The target was a rubrerythrin family protein from Bacillota.

Target sequence: MLSGGVKMFTDFNKFIMDLQTAINGESEAIEFYNKLLEIAPCEEARDFIRHIRDDEMKHYRMFTQLYISLCGRPPVVMEPQVRVTEFCRDVKKAVKDELEAAELYRSMLLSTTNMRIRDIMFETMTDEMEHATRLTFIYSMSDCHEPECETGTN

Starting nanobody (VHH) sequence: EVQLVESGGGLVQPGGSLRLSCAASGVTFSDYDVGWFRQAPGKGREFVATHTREGGRDRTNYADSVKGRFTISRDNAGNSVYLQMNSLRAEDTAVYYCLFWRFDAERPYLLTHYWGQGTQVTVSS

Co-folded model of the target and the binder:
């Protein structure tokens, strides 16, 4: 709530909705990376994926604690339904998902003046950008050579 | 069979102090994050203070409305968490609840949590 004329959030309800989206996404990411580890082609890939998964567990806990502080109740989180079957395709999907998460976390950071919340969003945003980089490196070293960009046809 | 019992509420004049306690049984208290929440008549439950472990570090966080007046603390050996409330105001009148929560080690999406039954704080002259 505002006191002394400083607005903490641009739109509190939107921030809470975004935070719930972030919590759900982190829960799904943890499961995704656990499964991706099972089909990773080498130990270097597994090391990177483990690092990413551990970061997602950190994010999940940070966001859940933030949600509890802001809403006065625990969030509701459903069991994730995640399928991982093809390493190259699923890593490429993960790159896109990490980049989208980084964009979401940046928008959340820019929507608040609370320094603790901004620090949380900065740490998690930059982690997601780092994850996209690690996943891109894994993609390039795993012989994922097939073109994925299609030309238009009529 | 996990039980959280709040105590220390009561009637106090503006500017007074109270110390709330929340005693836990049936759990290993040190495994949990803890917090205090309050609900005034006709309003939703709102955050007051939390004491959490983040990456092996203890952190406290306070609602802006209580910063500098309220202090959360915990006694892991005594399975208790406390809220010291100083410089009380009429707007602090509410039922105060403690909340304990932890993340499941094997299924991170699960959040085990327990609420206390509440203790009434009334600030009135």
């Amino acid at each position: 709530m505002l006191s002394g004329g400083v607005k903490m959030f641009t739109d509190f309800n939107k921030f809470i909705m975004d935070l719930q989206t972030a919590i759900n996404g982190e829960s799904e990411a943890i499961e995704f990376y656990n499964k991706l580890l099972e089909i990773a082609p080498c130990e270097e890939a597994r090391d990177f994926i483990r690092h990413i998964r551990d970061d997602e567990m950190k994010h999940y806990r940070m966001f859940t604690q933030l949600y509890i502080s802001l809403c006065g109740r625990p969030p509701v989180v459903m069991e994730p339904q995640v399928r991982v079957t093809e390493f190259c395709r699923d890593v490429k999907k993960a790159v896109k998902d990490e980049l989208e998460a980084a964009e979401l976390y940046r928008s959340m950071l820019l929507s608040t003046t609370n320094m603790r919340i901004r620090d949380i969003m900065f740490e998690t945003m930059t982690d997601e950008m780092e994850h996209a980089t690690r996943l891109t490196f894994i993609y390039s070293m795993s012989d994922c050579h097939e073109p994925e960009c299609e030309t238009g046809t009529n | 069979e996990v039980q959280l019992v709040e105590s220390g509420g009561g009637l106090v004049q503006p500017g007074g102090s109270l110390r709330l306690s929340c005693a836990a049984s049936g759990v290993t208290f040190s495994d949990y994050d803890v917090g205090w929440f309050r609900q005034a008549p006709g309003k939703g439950r709102e955050f007051v203070a939390t004491h959490t472990r983040e990456g092996g570090r203890d952190r406290t966080n306070y609602a802006d409305s209580v910063k500098g007046r309220f202090t959360i603390s915990r006694d892991n050996a005594g399975n208790s968490v406390y809220l010291q409330m100083n410089s009380l105001r009429a707007e602090d009148t509410a039922v105060y609840y403690c909340l304990f929560w932890r993340f499941d080690a094997e299924r991170p999406y699960l959040l085990t949590h327990y609420w206390g039954q509440g203790t009434q704080v009334t600030v009135s002259s």

The site comprised a helical surface, including target Tyr60, Arg61, Thr64, Gln65 and Ile68, and an adjoining loop from Gly72 to Pro80. Residues are numbered sequentially along each chain, not by an antibody scheme.

All structures and changes in binding described here were predicted, and none was measured. Each mutant was made from the parent sequence, the best nanobody up to that point, and its changes were discarded unless it came out ahead.

## Mutant 1: position 103

With isoleucine in place of Phe103 in CDR3, the modelled interaction got stronger. Both side chains lay against target Tyr60, Arg61 and Thr64, so this patch apparently did not need an aromatic ring. Nearby, binder Pro108 gained contact with target Tyr60, while binder Tyr109 reached target Val77 but lost a backbone hydrogen bond. The isoleucine was carried forward.

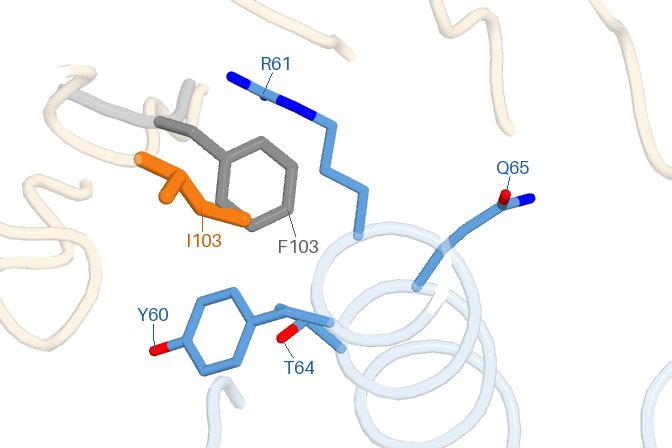
Isoleucine (orange) in place of Phe103 (gray), with target Tyr60, Arg61, Thr64 and Gln65 in blue. Each close-up shows one of several predicted models, with close polar atoms joined by dashes; the text counts only contacts that most of the models share.

## Mutant 2: positions 52 and 103

Methionine in place of Thr52 in CDR2, together with glutamate in place of Ile103, increased predicted affinity. The threonine had only grazed target Gln65, whereas the longer methionine rested on both Gln65 and Arg61. Binder Glu103 lay against target Met57, Tyr60 and Arg61, where its negative charge may have suited the arginine. Neither change was tested alone, and both entered the parent sequence.

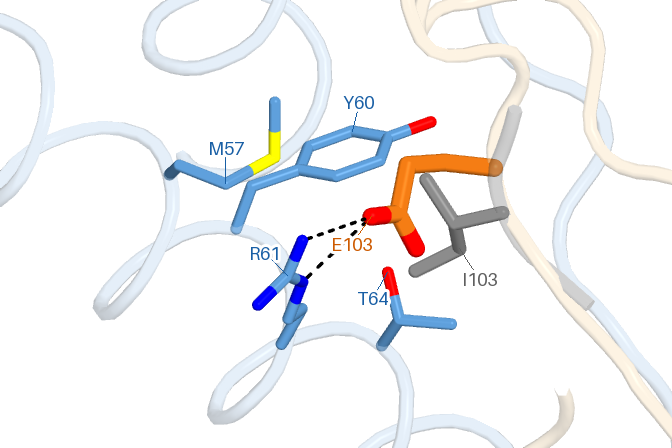
Glutamate in place of Ile103, beside target Met57, Tyr60, Arg61 and Thr64.

## Mutant 3: position 111

Histidine in place of Leu111 in CDR3 was predicted to be strongly deleterious. Leucine had touched target Thr64 and Pro75; histidine kept Thr64 but traded Pro75 for packing and a hydrogen bond with target Tyr60. Binder Leu99 also lost its contacts, suggesting that the new polar bond did not repay the lost nonpolar packing.

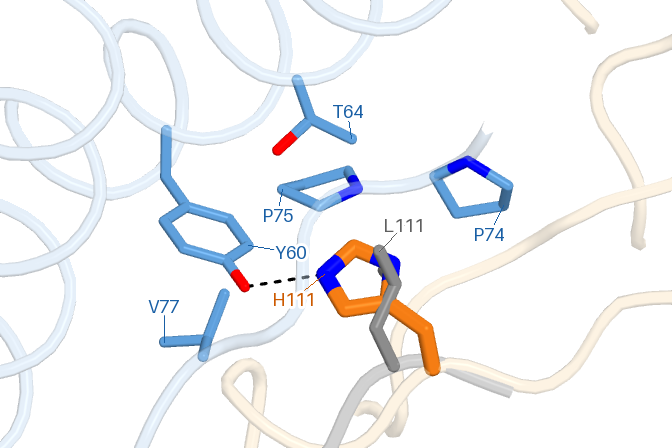
Histidine in place of Leu111, near target Tyr60, Thr64 and Pro75.

## Mutant 4: position 101

The mutant with tyrosine in place of Trp101 in CDR3 came out far behind in the prediction. Tryptophan had covered target Gln65 and Ile68, whereas tyrosine met Thr64 and Ile68. The smaller, hydroxyl-bearing ring probably fitted this stretch of helix less well.

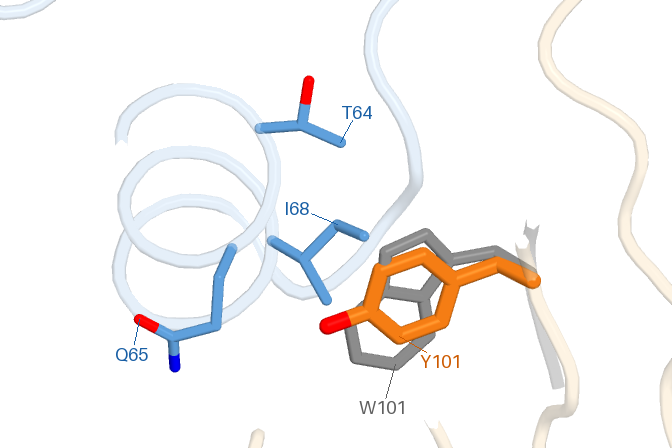
Tyrosine in place of Trp101, with target Thr64, Gln65 and Ile68.

## Mutant 5: position 109

Predicted affinity decreased sharply with phenylalanine in place of Tyr109 in CDR3. Tyrosine had lain along the target loop from Val77 to Pro80 and hydrogen-bonded to Glu79. The mutant could not be placed reliably on the target. Since only the hydroxyl was removed, its polar bonding probably mattered.

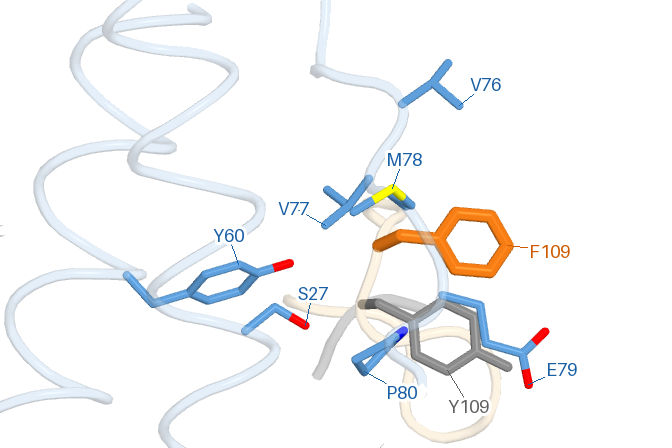
Phenylalanine in place of Tyr109, overlaid on the parent's pose, with target Ser27, Tyr60 and Val76 to Pro80.

## Mutant 6: positions 101 and 111

A nanobody combining phenylalanine in place of Trp101 with tyrosine in place of Leu111 was predicted to bind much more weakly. The original pair had covered target Gln65, Ile68, Thor64 and Pro75. One side chain shrank and the other grew, but no dependable complex emerged, and their effects could not be separated here.

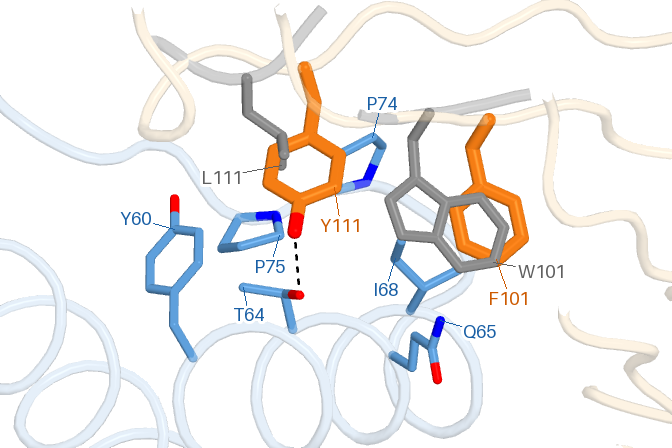
Phenylalanine in place of Trp101 and tyrosine in place of Leu111, near target Thr64, Gln65, Ile68 and Pro75.

## Mutant 7: position 103

Proline in place of Glu103 made the modelled interaction far weaker. Glutamate had contacted target Met57, Tyr60 and Arg61, while the mutant's placement was uncertain. Proline restricts the backbone and lacks an amide hydrogen, so it may have distorted CDR3.

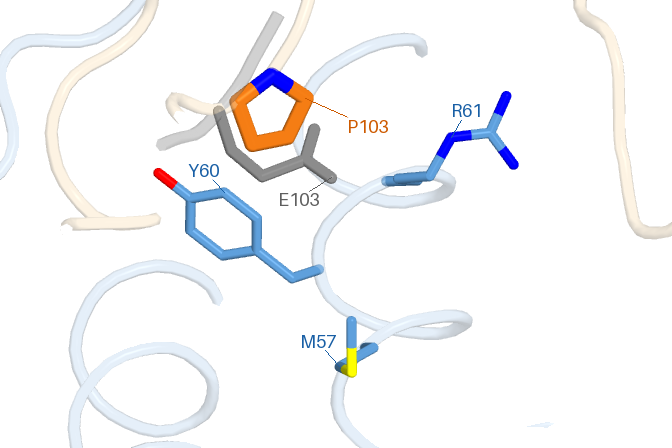
Proline in place of Glu103, beside target Met57, Tyr60 and Arg61.

## Mutant 8: position 52

With histidine in place of Met52, predicted affinity decreased greatly. Histidine still touched target Gln65 but no longer reached Arg61, and Gln65 switched its hydrogen bond from binder Thr50 to binder Asp33. A rigid ring seemed less able than flexible methionine to span both target residues.

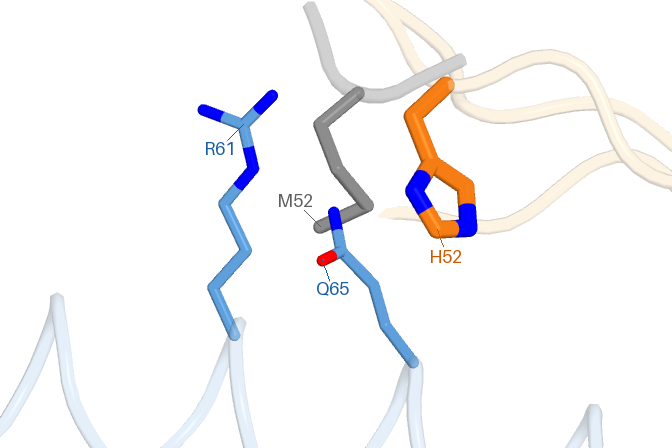
Histidine in place of Met52, with target Arg61 and Gln65.

## Mutant 9: position 101

On its own, phenylalanine in place of Trp101 was predicted to be highly deleterious. It preserved the contacts with target Gln65 and Ile68, so these did not explain the result. Binder Leu99 lost target Pro74, and binder Tyr109 lost its backbone hydrogen bond to target Ser27, hinting that the larger ring helped position CDR3.

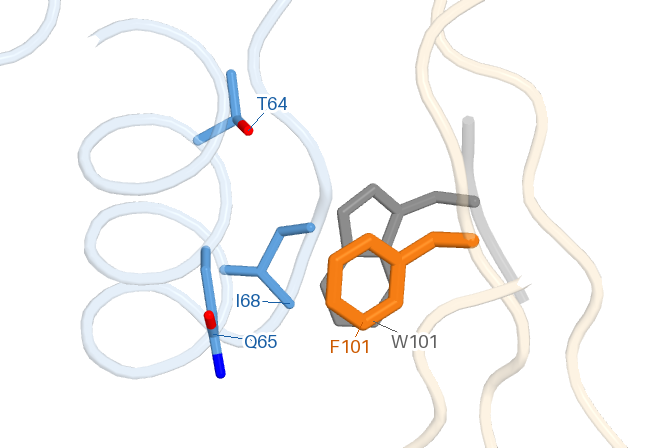
Phenylalanine in place of Trp101, near target Thr64, Gln65 and Ile68.

## Mutant 10: position 107

Isoleucine in place of Arg107 in CDR3 left the nanobody far behind in the prediction. Arginine had merely brushed target Glu31, yet the mutant had no reliable docked arrangement. So slight a contact explained little, although longer-range charge attraction or loop shape may have contributed.

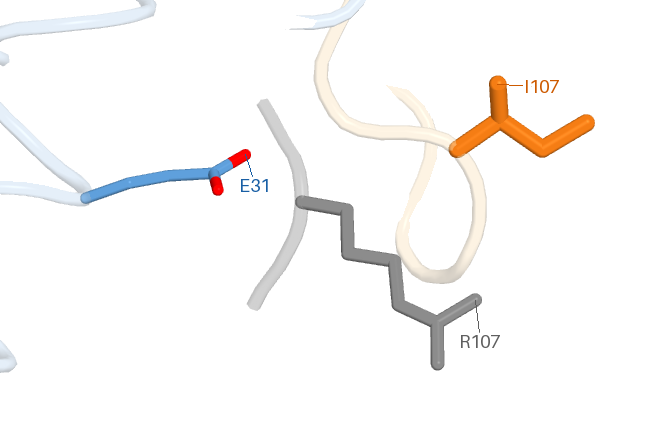
Isoleucine in place of Arg107, overlaid on the parent's pose, beside target Glu31.

## Mutant 11: position 108

The modelled interaction got much weaker with phenylalanine in place of Pro108 in CDR3. Proline had touched target Ile30 and Tyr60, with a backbone hydrogen bond to the latter. Phenylalanine instead met target Ser27, Ile30 and Met57, and binder Tyr109 lost its bond to Ser27. The compact, rigid proline plausibly held this turn in shape.

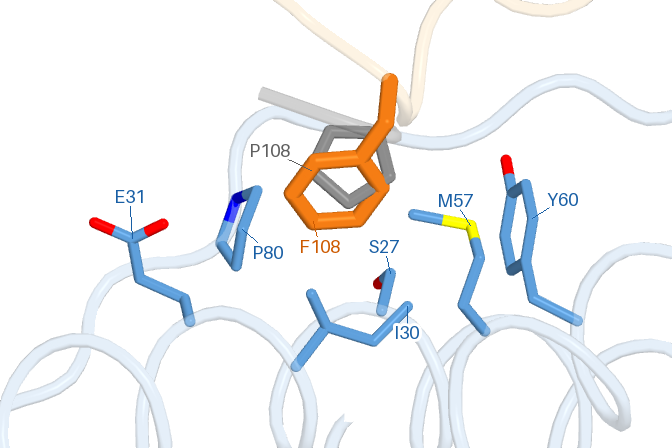
Phenylalanine in place of Pro108, among target Ser27, Ile30, Met57 and Tyr60.

## Mutant 12: position 109

Glutamine in place of Tyr109 caused a large decrease in predicted affinity. Glutamine formed new hydrogen bonds to target Glu31 and, through the backbone, Tyr60, but retained only Pro80 of the target loop. Polar bonds to the helices apparently could not replace tyrosine's fit along that loop.

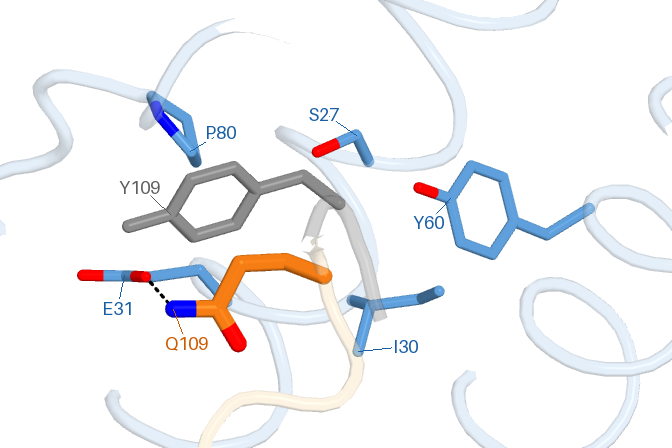
Glutamine in place of Tyr109, with the parent overlaid on the new pose, near target Ser27, Ile30, Glu31, Tyr60 and Pro80.

## Mutant 13: position 101

Given leucine in place of Trp101, the nanobody was predicted to bind far more weakly. No trustworthy arrangement of the complex was found. Hydrophobicity alone seemed insufficient to replace the broad indole ring over target Gln65 and Ile68.

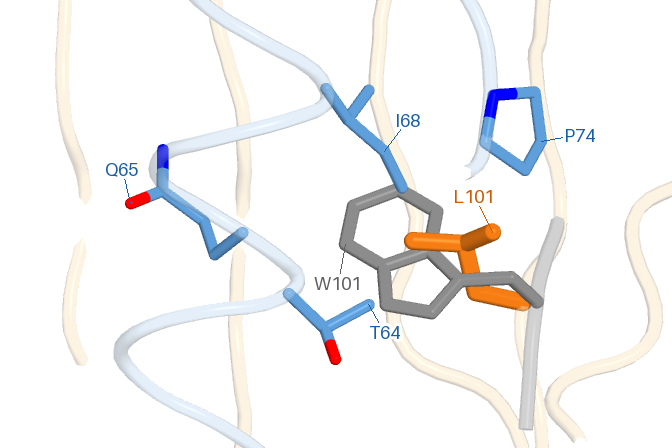
Leucine in place of Trp101, overlaid on the parent's pose, with target Thr64, Gln65, Ile68 and Pro74.

## Mutant 14: position 103

Leucine in place of Glu103 came out far behind in the prediction. Its contacts could not be assigned with confidence. Losing the negative charge beside target Arg61 was one possible cause, though isoleucine had served earlier alongside binder Thr52, so shape or context may also have mattered.

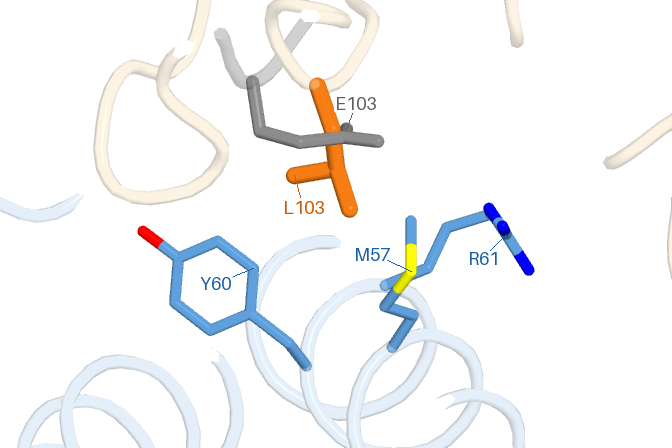
Leucine in place of Glu103, near target Met57, Tyr60 and Arg61.

## Mutant 15: position 113

Arginine in place of His113 in CDR3 was predicted to be markedly deleterious. It kept the contact with target Pro74 and added a hydrogen bond to the backbone of target Pro75. However, the nanobody shifted, breaking the salt bridge from its Glu54 to target Arg61 and the hydrogen bond from its Asn61 to target Arg116. These losses probably outweighed the local gain.

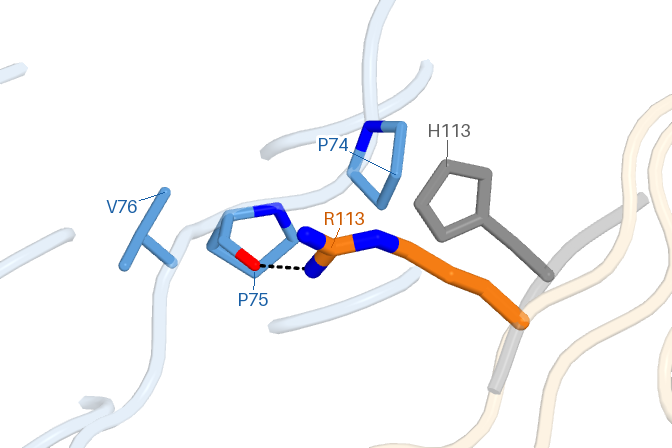
Arginine in place of His113, beside target Pro74, Pro75 and Val76.

## Mutant 16: positions 50 and 103

Pairing tyrosine in place of Thr50 in CDR2 with leucine in place of Glu103 greatly weakened the modelled interaction. Threonine had hydrogen-bonded to target Gln65; tyrosine instead touched target Ser69 and bonded to Arg116. Leucine lacked glutamate's contact with target Met57, and the salt bridge of binder Glu54 disappeared. Because this leucine had also fared poorly alone, the tyrosine's effect remained unclear.

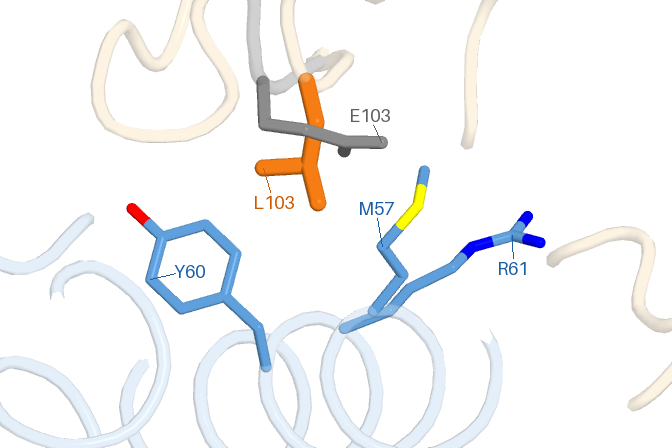
Leucine in place of Glu103 in the double mutant, with target Met57, Tyr60 and Arg61.

## Mutant 17: position 53

Predicted affinity decreased steeply with methionine in place of Arg53 in CDR2. The arginine had rested against target Arg61 despite their like charges, whereas methionine made only a backbone hydrogen bond to it. The lost packing may have counted for more than any relief of repulsion.

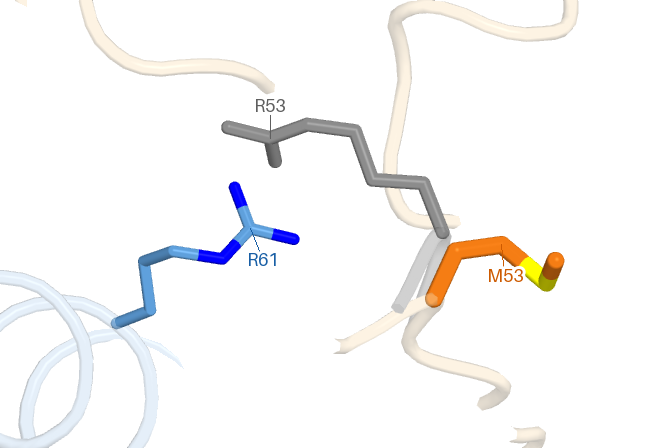
Methionine in place of Arg53, beside target Arg61.

## The resulting design

The best design was mutant 2, with methionine in place of Thr52 and glutamate in place of Phe103. It came out far ahead of the starting nanobody in the prediction, and its interface was modelled with confidence.

Final sequence: EVQLVESGGGLVQPGGSLRLSCAASGVTFSDYDVGWFRQAPGKGREFVATHMREGGRDRTNYADSVKGRFTISRDNAGNSVYLQMNSLRAEDTAVYYCLFWREDAERPYLLTHYWGQGTQVTVSS

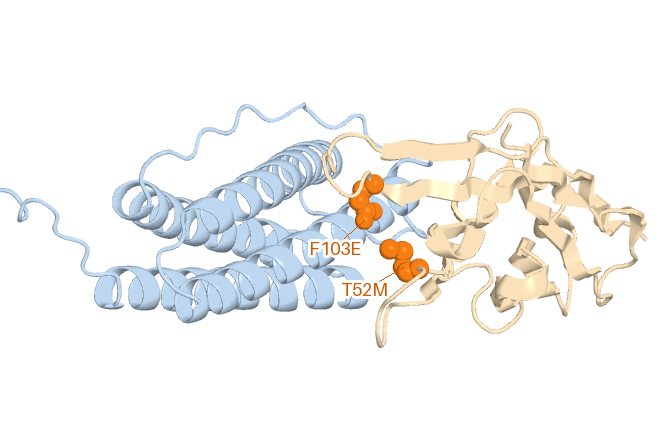
The final complex, with the target pale blue, the binder pale orange and side chains differing from the start as orange spheres.

In CDR3, the predictions favored a broad tryptophan at 101 over target Gln65 and Ile68, glutamate at 103 beside target Arg61, and a compact proline at 108 against target Ile30 and Tyr60. Along the target loop, they favored a binder with tyrosine at 109, both ring and hydroxyl, nonpolar leucine at 111 and histidine at 113. In CDR2, the preferred arrangement had flexible Met52 spanning target Arg61 and Gln65, with binder Thr50 hydrogen-bonded to the glutamine and binder Glu54 paired with the arginine.

The predictions disfavored smaller side chains at binder position 101, proline or leucine at 103, and the nonpolar replacements tried for binder Arg53 and Arg107. They also argued against gaining a new hydrogen bond at the expense of existing packing or the nanobody's overall position.